The target was an ACT domain-containing protein from Bacillota, and the sequence used may represent a single domain of it.

Target sequence: MAYHLSIFVENKPGKLEKVTKILAENNFNIYGIYLASAGEFGVVKILTSNLEEAYHLLRKEGFTVSKRKVTIVLLPDKPGEMHKLLTILSCNNINLEDCYGFVLEAKAQAAIVLEAEKYPLLEEVLQSKGYRFFPDEKLASQ

The site lay mainly across the target's β-strands. It comprised a hydrophobic patch (F8, A36, A38, F41 and V43), a polar stretch running from T64 to R68 with S6 nearby, and the helix residues Y55 and R59. The acidic residues E10, E97 and E117 also bordered the binder, a nanobody of 113 residues numbered sequentially rather than by an antibody scheme.

Starting nanobody: DVQLVESGGGLVQPGGSLRLSCAASESILSIYWIAWYRQGPGEQRELVAVIMVEGDTNYADSVKGRFTISRDNAKNMVYLLMSNLRPEDTAVYYCNRLLRGPWGQGTQVTVSS

Modelled complex:
Amino acid sequence: MAYHLSIFVENKPGKLEKVTKILAENNFNIYGIYLASAGEFGVVKILTSNLEEAYHLLRKEGFTVSKRKVTIVLLPDKPGEMHKLLTILSCNNINLEDCYGFVLEAKAQAAIVLEAEKYPLLEEVLQSKGYRFFPDEKLASQ
Amino acid sequence: DVQLVESGGGLVQPGGSLRLSCAASESILSIYWIAWYRQGPGEQRELVAVIMVEGDTNYADSVKGRFTISRDNAKNMVYLLMSNLRPEDTAVYYCNRLLRGPWGQGTQVTVSS
Repeated sequence: MAYHLSIFVENKPGKLEKVTKILAENNFNIYGIYLASAGEFGVVKILTSNLEEAYHLLRKEGFTVSKRKVTIVLLPDKPGEMHKLLTILSCNNINLEDCYGFVLEAKAQAAIVLEAEKYPLLEEVLQSKGYRFFPDEKLASQ
Repeated sequence: DVQLVESGGGLVQPGGSLRLSCAASESILSIYWIAWYRQGPGEQRELVAVIMVEGDTNYADSVKGRFTISRDNAKNMVYLLMSNLRPEDTAVYYCNRLLRGPWGQGTQVTVSS
């Protein structure tokens, strides 16, 4: 079961930098980062190595952070693959709450992080179409 | 299809208190962060308070120490207790899932002597 971090931040200089500084000083890799702004505030979505330890560290440092369930699907790193994915979701009436991607291996493979309310249906549909998922063990403590 | 309906607004004197309610159409409080926003005349909508799935809360600086967000998951309700109200708290108040639309009609809070 895959998760990413949602971190409540003020939209002020240095606030996001403080989060990334803590992660860098503790040798967490950031596989993907996304900021959703709402004026004076934002929510940062971060997918890290060793996510459970990153979660506990950020909470200890006083950040408001949650783990949120996501589906991380693997796509070939080539044009049209994202559109193909989204067409399948649209045809199955699956709305995404959040979506972002990152490259795993240049010119070979990308990962797409998907957050959807219909999470069981999302995974069931993608499995039925032959998609592979990012393995949970690669996100766990190693 | 999730709907959130605001209520509990009214006219109150400076220094007074008011409790706003946000009724959810279904059980979403274990899934989503819920926020109260407000919009004063001619102003942009601003975040006031948020309650996370884990129970953590956060507040805008302008209301910290005066407002309290809370929830009752069994009743699918989120509340905003506003204390020591000031004229600048006058606004239409909205609740929603954090960073989500569409917006409801809101509930008017007016603080005047």

All structures and binding effects described here were computed, not measured. Each mutant was built on the current lead, initially the starting nanobody, and ranked against it.

## Mutant 1: position 100

Changing R to E at position 100, in CDR3, had a negative predicted effect. The binder's R100 had lain against target E97 and formed a salt bridge with it, whereas the mutant could not be placed on the target with confidence. A carboxylate beside target E97 and D98 probably turned attraction into repulsion. The starting nanobody remained the current lead.

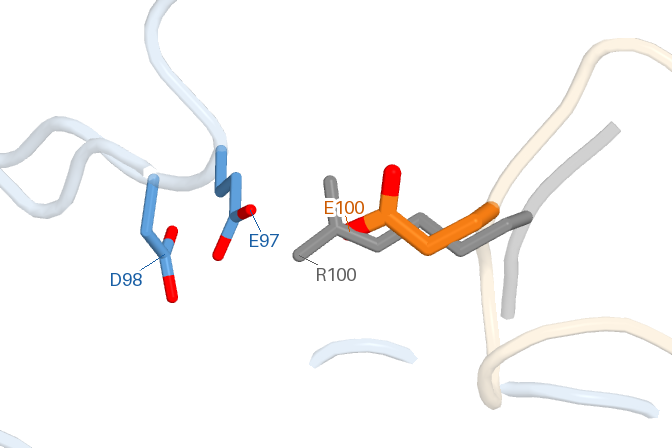
R to E at position 100 beside target E97 and D98, with the old side chain in gray, the new one in orange and target residues in blue. Only one of the repeated predictions is pictured each time, with dashes for its possible hydrogen bonds; the text counts only contacts that most of the models share.

## Mutant 2: positions 32 and 58

With Y to V at position 32 (CDR1) and N to V at position 58 (CDR2), the mutant ranked about level with the current lead. V32 gave up the tyrosine's hydrogen bond and packing with target E97 and rested on target R68 instead. V58 kept the contact with target F8 and added T64.

The pose also shifted. Binder W33 moved its hydrogen bond from target S66 to S6, and binder I31 lost its backbone hydrogen bond to target R68. Gains and losses appeared to cancel, and neither substitution was kept.

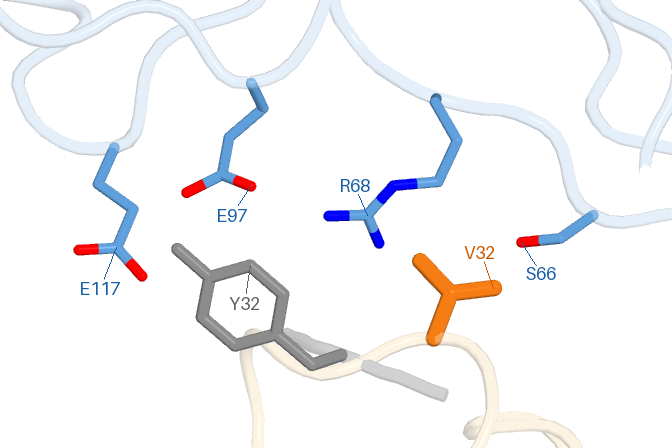
Y to V at position 32, with target S66, R68, E97 and E117.

## Mutant 3: positions 54 and 100

E to S at position 54 (CDR2), combined with R to H at position 100, ranked worse. In the current lead, E54 had packed against and hydrogen-bonded to target S66, while R100 paired with target E97. The mutant yielded no reliable pose. Serine has a shorter reach and histidine is mostly uncharged at neutral pH, so either interaction may have suffered, but the two effects could not be separated. The pair was discarded.

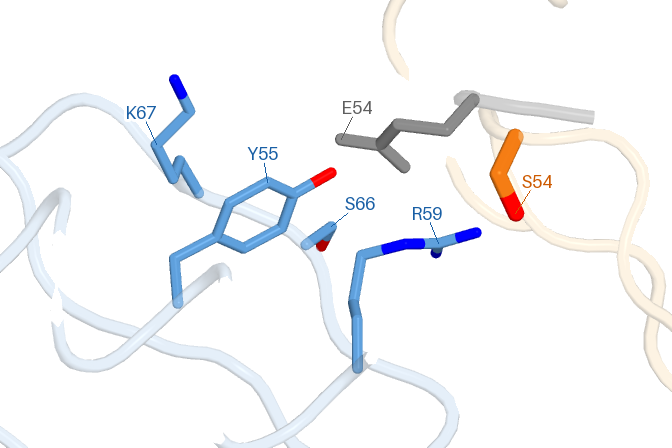
E to S at position 54, with target Y55, R59, S66 and K67.

## Mutant 4: positions 33 and 52

The predicted effect of W to S at position 33 (CDR1) together with M to V at position 52 (CDR2) was neutral. W33 had covered target S6, F8, V43 and S66 and hydrogen-bonded to S66, whereas serine only grazed S66 and R68. V52 lay against target S66, leaving the methionine's partners F8 and T64.

Elsewhere, binder E54 gained a hydrogen bond to the backbone of target K67, and binder N58 gained one to target T64. These may have offset the lost packing, suggesting that the large indole was dispensable. The current lead was unchanged.

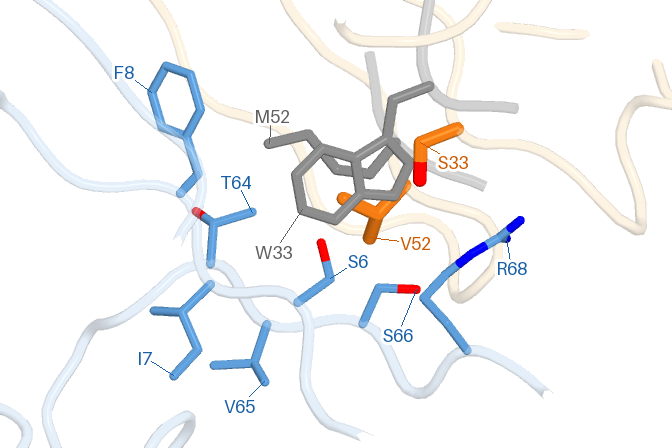
W to S at position 33 and M to V at position 52, with target S6, F8, T64, S66, R68 and neighbors.

## Mutant 5: position 54

On its own, E to Q at position 54 ranked worse. The glutamate had been hydrogen-bonded to target S66, and with glutamine the placement of the binder became uncertain. The two side chains are similar in size, so in this background the negative charge may have mattered, perhaps because target R59, K67 and R68 make the area basic. The mutant was set aside.

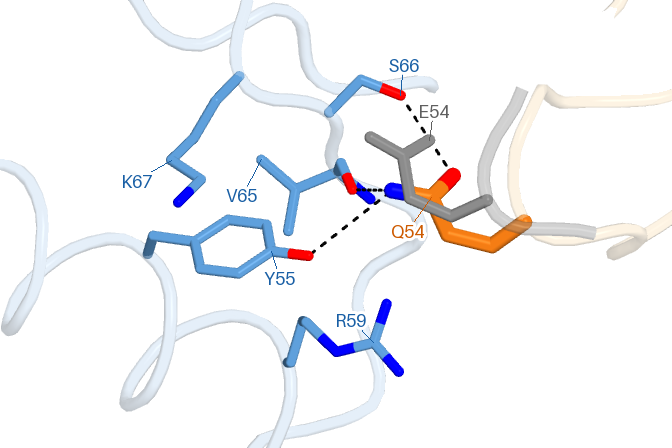
E to Q at position 54, with target Y55, R59, V65, S66 and K67.

## Mutant 6: position 28

Replacing I with N at position 28, in CDR1, left the ranking essentially unchanged. Neither residue made a consistent contact with the target. Binder E26 no longer sat close to the like-charged target E117, but this brought no evident benefit, and I28 was retained.

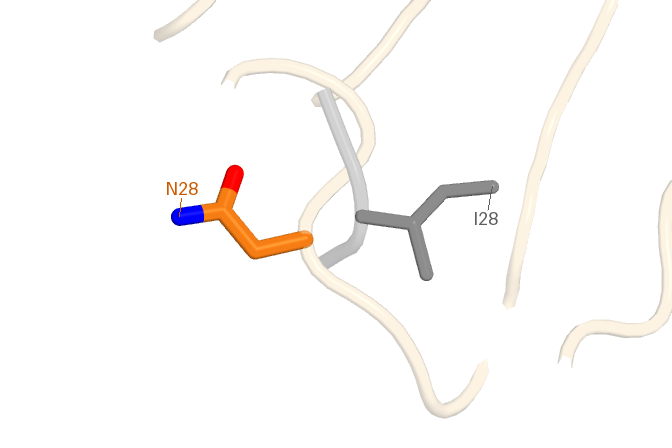
I to N at position 28, with no target residue close enough to be drawn.

## Mutant 7: positions 33 and 54

W to E at position 33 with E to Q at position 54 had a large positive predicted effect. E33 gave up the tryptophan's packing on target F8 and V43, but it hydrogen-bonded to both S6 and S66 and formed a salt bridge with R68. Q54 exchanged the glutamate's hydrogen bond to target S66 for one to the backbone of K67, and it lay against Y55, S66 and K67.

The rest of CDR2 engaged the same strand more fully, with M52 packing on target V65 and S66 and the backbone of V53 hydrogen-bonding to S66. These changes evidently outweighed the loss of the salt bridge from binder D61 to target K12 and of some CDR3 packing.

Because Q54 alone had been unfavorable, the gain appeared to require E33, although E33 was never tested alone. One reading is that the pair moved a negative charge to where it could meet target R68, leaving an amide to bind the strand's backbone. This mutant became the current lead.

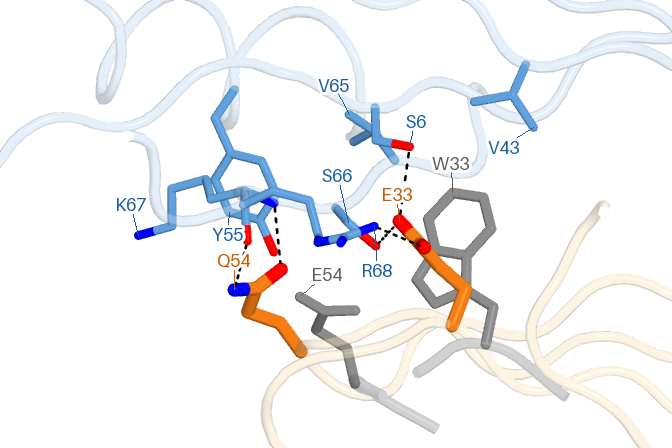
W to E at position 33 and E to Q at position 54, with target S6, Y55, S66, K67, R68 and neighbors.

## Mutant 8: position 100

R to G at position 100 ranked better. In the current lead, the arginine had formed salt bridges with target E97 and D98 and a hydrogen bond to the E97 backbone, while glycine made no lasting contact. The contacts therefore did not explain the gain.

Glycine may have let CDR3 adopt a more favorable conformation without placing an acid beside the target's carboxylates, as mutant 1 had done. The earlier substitutions here were made in a different background, however. G100 was carried forward with E33 and Q54.

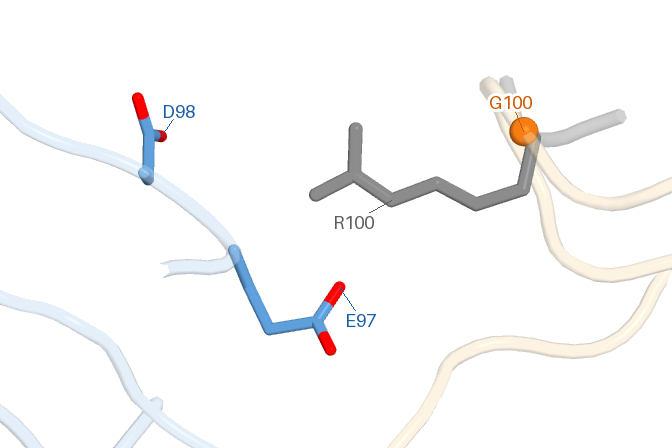
R to G at position 100, with target E97 and D98.

## Mutant 9: positions 33 and 52

For E to I at position 33 with M to I at position 52, the predicted effect was strongly negative. E33 had linked target S6, S66 and R68, and M52 had stretched across F8, T64, V65 and S66. No dependable pose emerged for the mutant.

Isoleucine can supply neither the hydrogen bonds nor the charge of E33, and its branched shape may have fitted poorly in place of methionine. Smaller residues had been tolerated at both positions in mutant 4, so the penalty probably depended on the newer background or on isoleucine itself. Both substitutions were rejected.

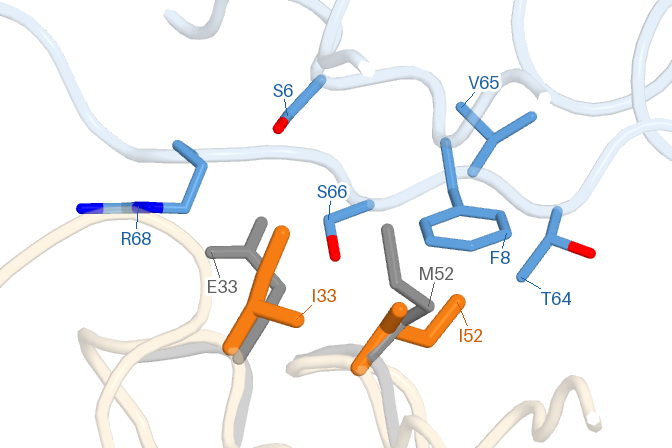
M to I at position 52 and E to I at position 33, laid onto the current lead's pose, with target S6, F8, T64, V65, S66 and R68.

## Mutant 10: position 101

G to T at position 101, in CDR3, made no appreciable difference to the ranking. Neither residue engaged the target steadily, consistent with a position outside the interface that had room for a small side chain. The current lead kept G101.

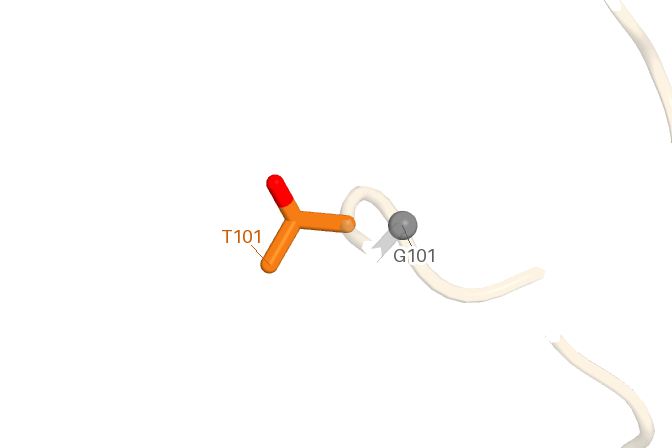
G to T at position 101, with no target residue near enough to be shown.

## Mutant 11: position 31

The mutant carrying I to D at position 31, in CDR1, ranked alongside the current lead. The backbone hydrogen bond to target R68 survived, as expected of a main-chain interaction, and the aspartate added a salt bridge to target K69. Binder V53 gained contact with target R68, while binder L99 lost contact with F41. An ion pair at the rim, probably exposed to water, may have been worth little. D31 was not adopted.

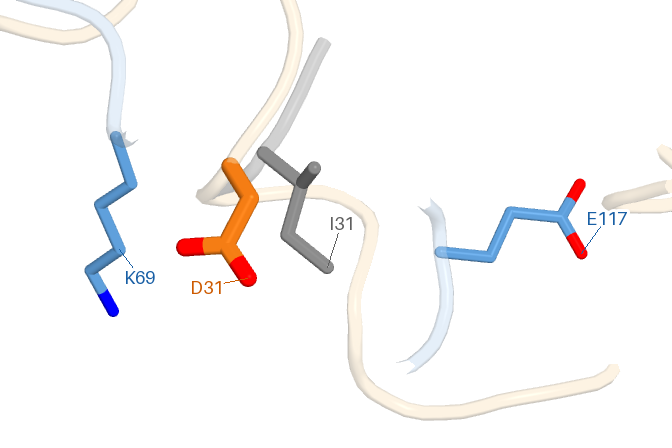
I to D at position 31, with target K69 and E117.

## Mutant 12: positions 56 and 58

D to L at position 56 and N to V at position 58, both in CDR2, together ranked far worse. D56 had formed a salt bridge with target R59, and N58 had packed on target F8 and T64 while hydrogen-bonding to T64. The mutant could not be positioned with any certainty.

Neither aliphatic side chain could reproduce those polar interactions. The tolerance of V58 in mutant 2 might implicate position 56, but N58 had lacked its hydrogen bond in that background, so the cause remained unresolved. D56 and N58 were retained.

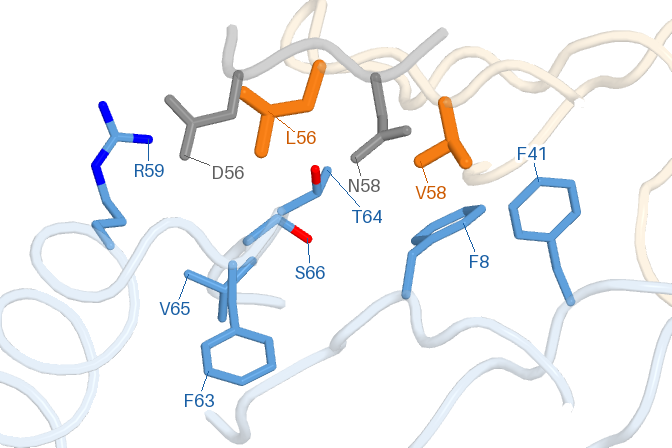
D to L at position 56 and N to V at position 58, with target F8, R59, T64 and surrounding residues.

## Mutant 13: position 54

Shortening Q to N at position 54 had a large negative predicted effect. Q54 had rested on target K67 and hydrogen-bonded to its backbone, whereas the asparagine mutant gave no trustworthy pose. Since the amide was preserved, the missing methylene probably left it unable to reach its partner in a suitable geometry. Q54 stayed in the current lead.

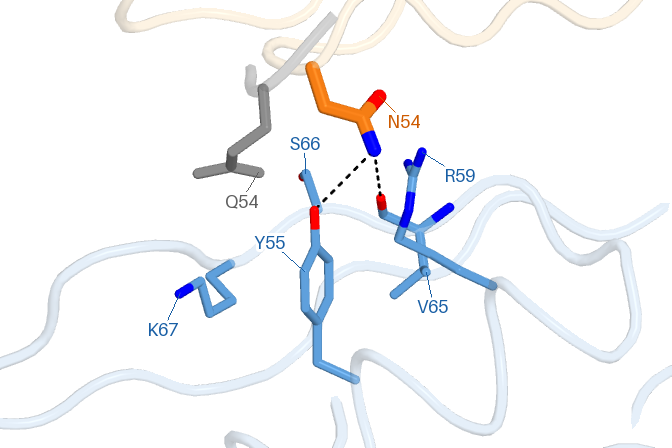
Q to N at position 54, with target Y55, R59, V65, S66 and K67.

## Mutant 14: position 99

L to M at position 99, in CDR3, was neutral in its predicted effect. Leucine had packed on target F41 and V43, and methionine extended this to A36 and A38. Binder Y32 also gained contact with target R68. The patch seemed to accept either hydrophobic side chain without rewarding wider coverage, and L99 was kept.

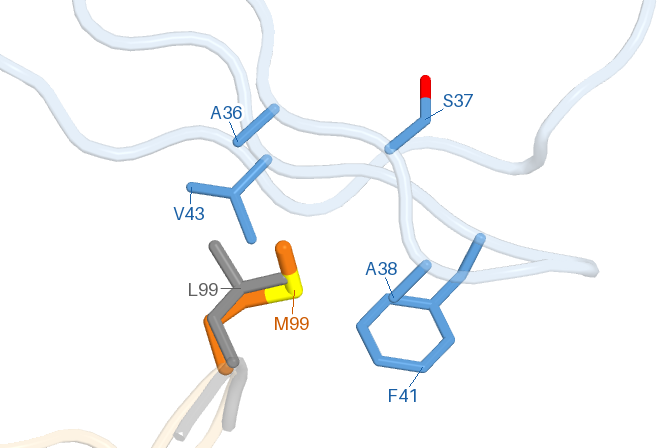
L to M at position 99, with target A36, S37, A38, F41 and V43.

## Mutant 15: position 57

With T to V at position 57, in CDR2, the ranking held steady. These similarly shaped residues both only brushed target T64, so the threonine hydroxyl apparently contributed little to the interface. The substitution was not carried forward.

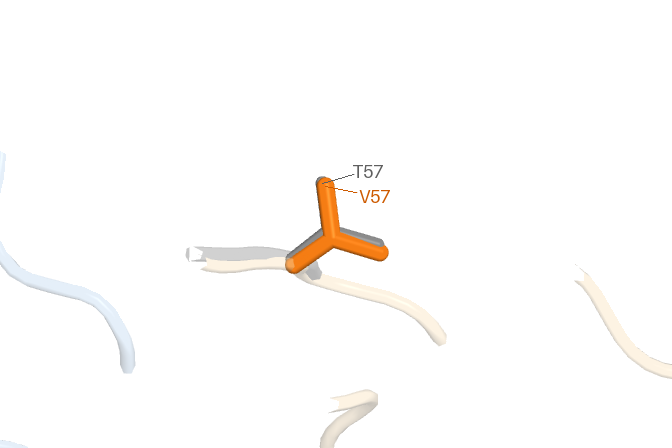
T to V at position 57, with no target residue close enough to be drawn.

## Final design and preferences of the target

The best design was mutant 8, which carried W to E at position 33, E to Q at position 54 and R to G at position 100. It ranked far better than the starting nanobody, and its interface was predicted with moderate confidence.

Final nanobody: DVQLVESGGGLVQPGGSLRLSCAASESILSIYEIAWYRQGPGEQRELVAVIMVQGDTNYADSVKGRFTISRDNAKNMVYLLMSNLRPEDTAVYYCNRLLGGPWGQGTQVTVSS

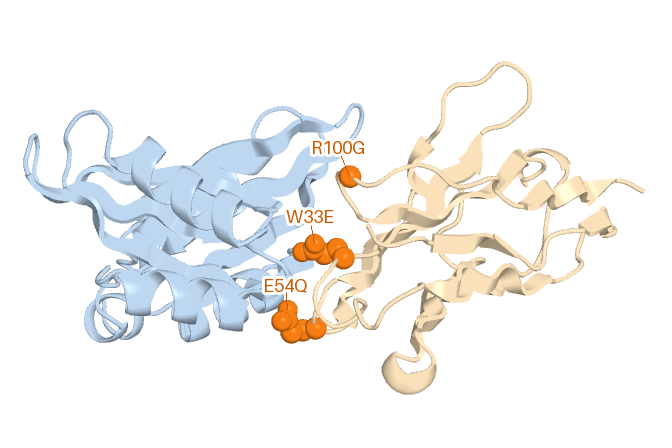
The whole final complex, with the target in pale blue, the binder in pale orange and side chains that differ from the start as orange spheres.

The predictions favored a binder that matched the target's T64 to R68 stretch with well-placed polar groups. They preferred a glutamate at binder position 33, facing target S6, S66 and R68, paired with a glutamine at position 54 long enough to reach the K67 backbone. They also favored retaining binder D56 against target R59, N58 against T64 and the flexible M52 along the strand.

Hydrophobic binder residues L47, V50, L98 and L99 covered the target's F8, F41 and V43 patch, with methionine equally acceptable at position 99. Near target E97, which binder Y32 and R97 engaged in the final model, glycine was preferred to arginine at position 100. The substitutions tried at binder positions 28, 31, 57 and 101 made little difference.

The predictions argued against an acid at position 100, asparagine at position 54, glutamine there while W33 remained, and the paired aliphatic replacements at positions 33 and 52 of the improved design or at 56 and 58.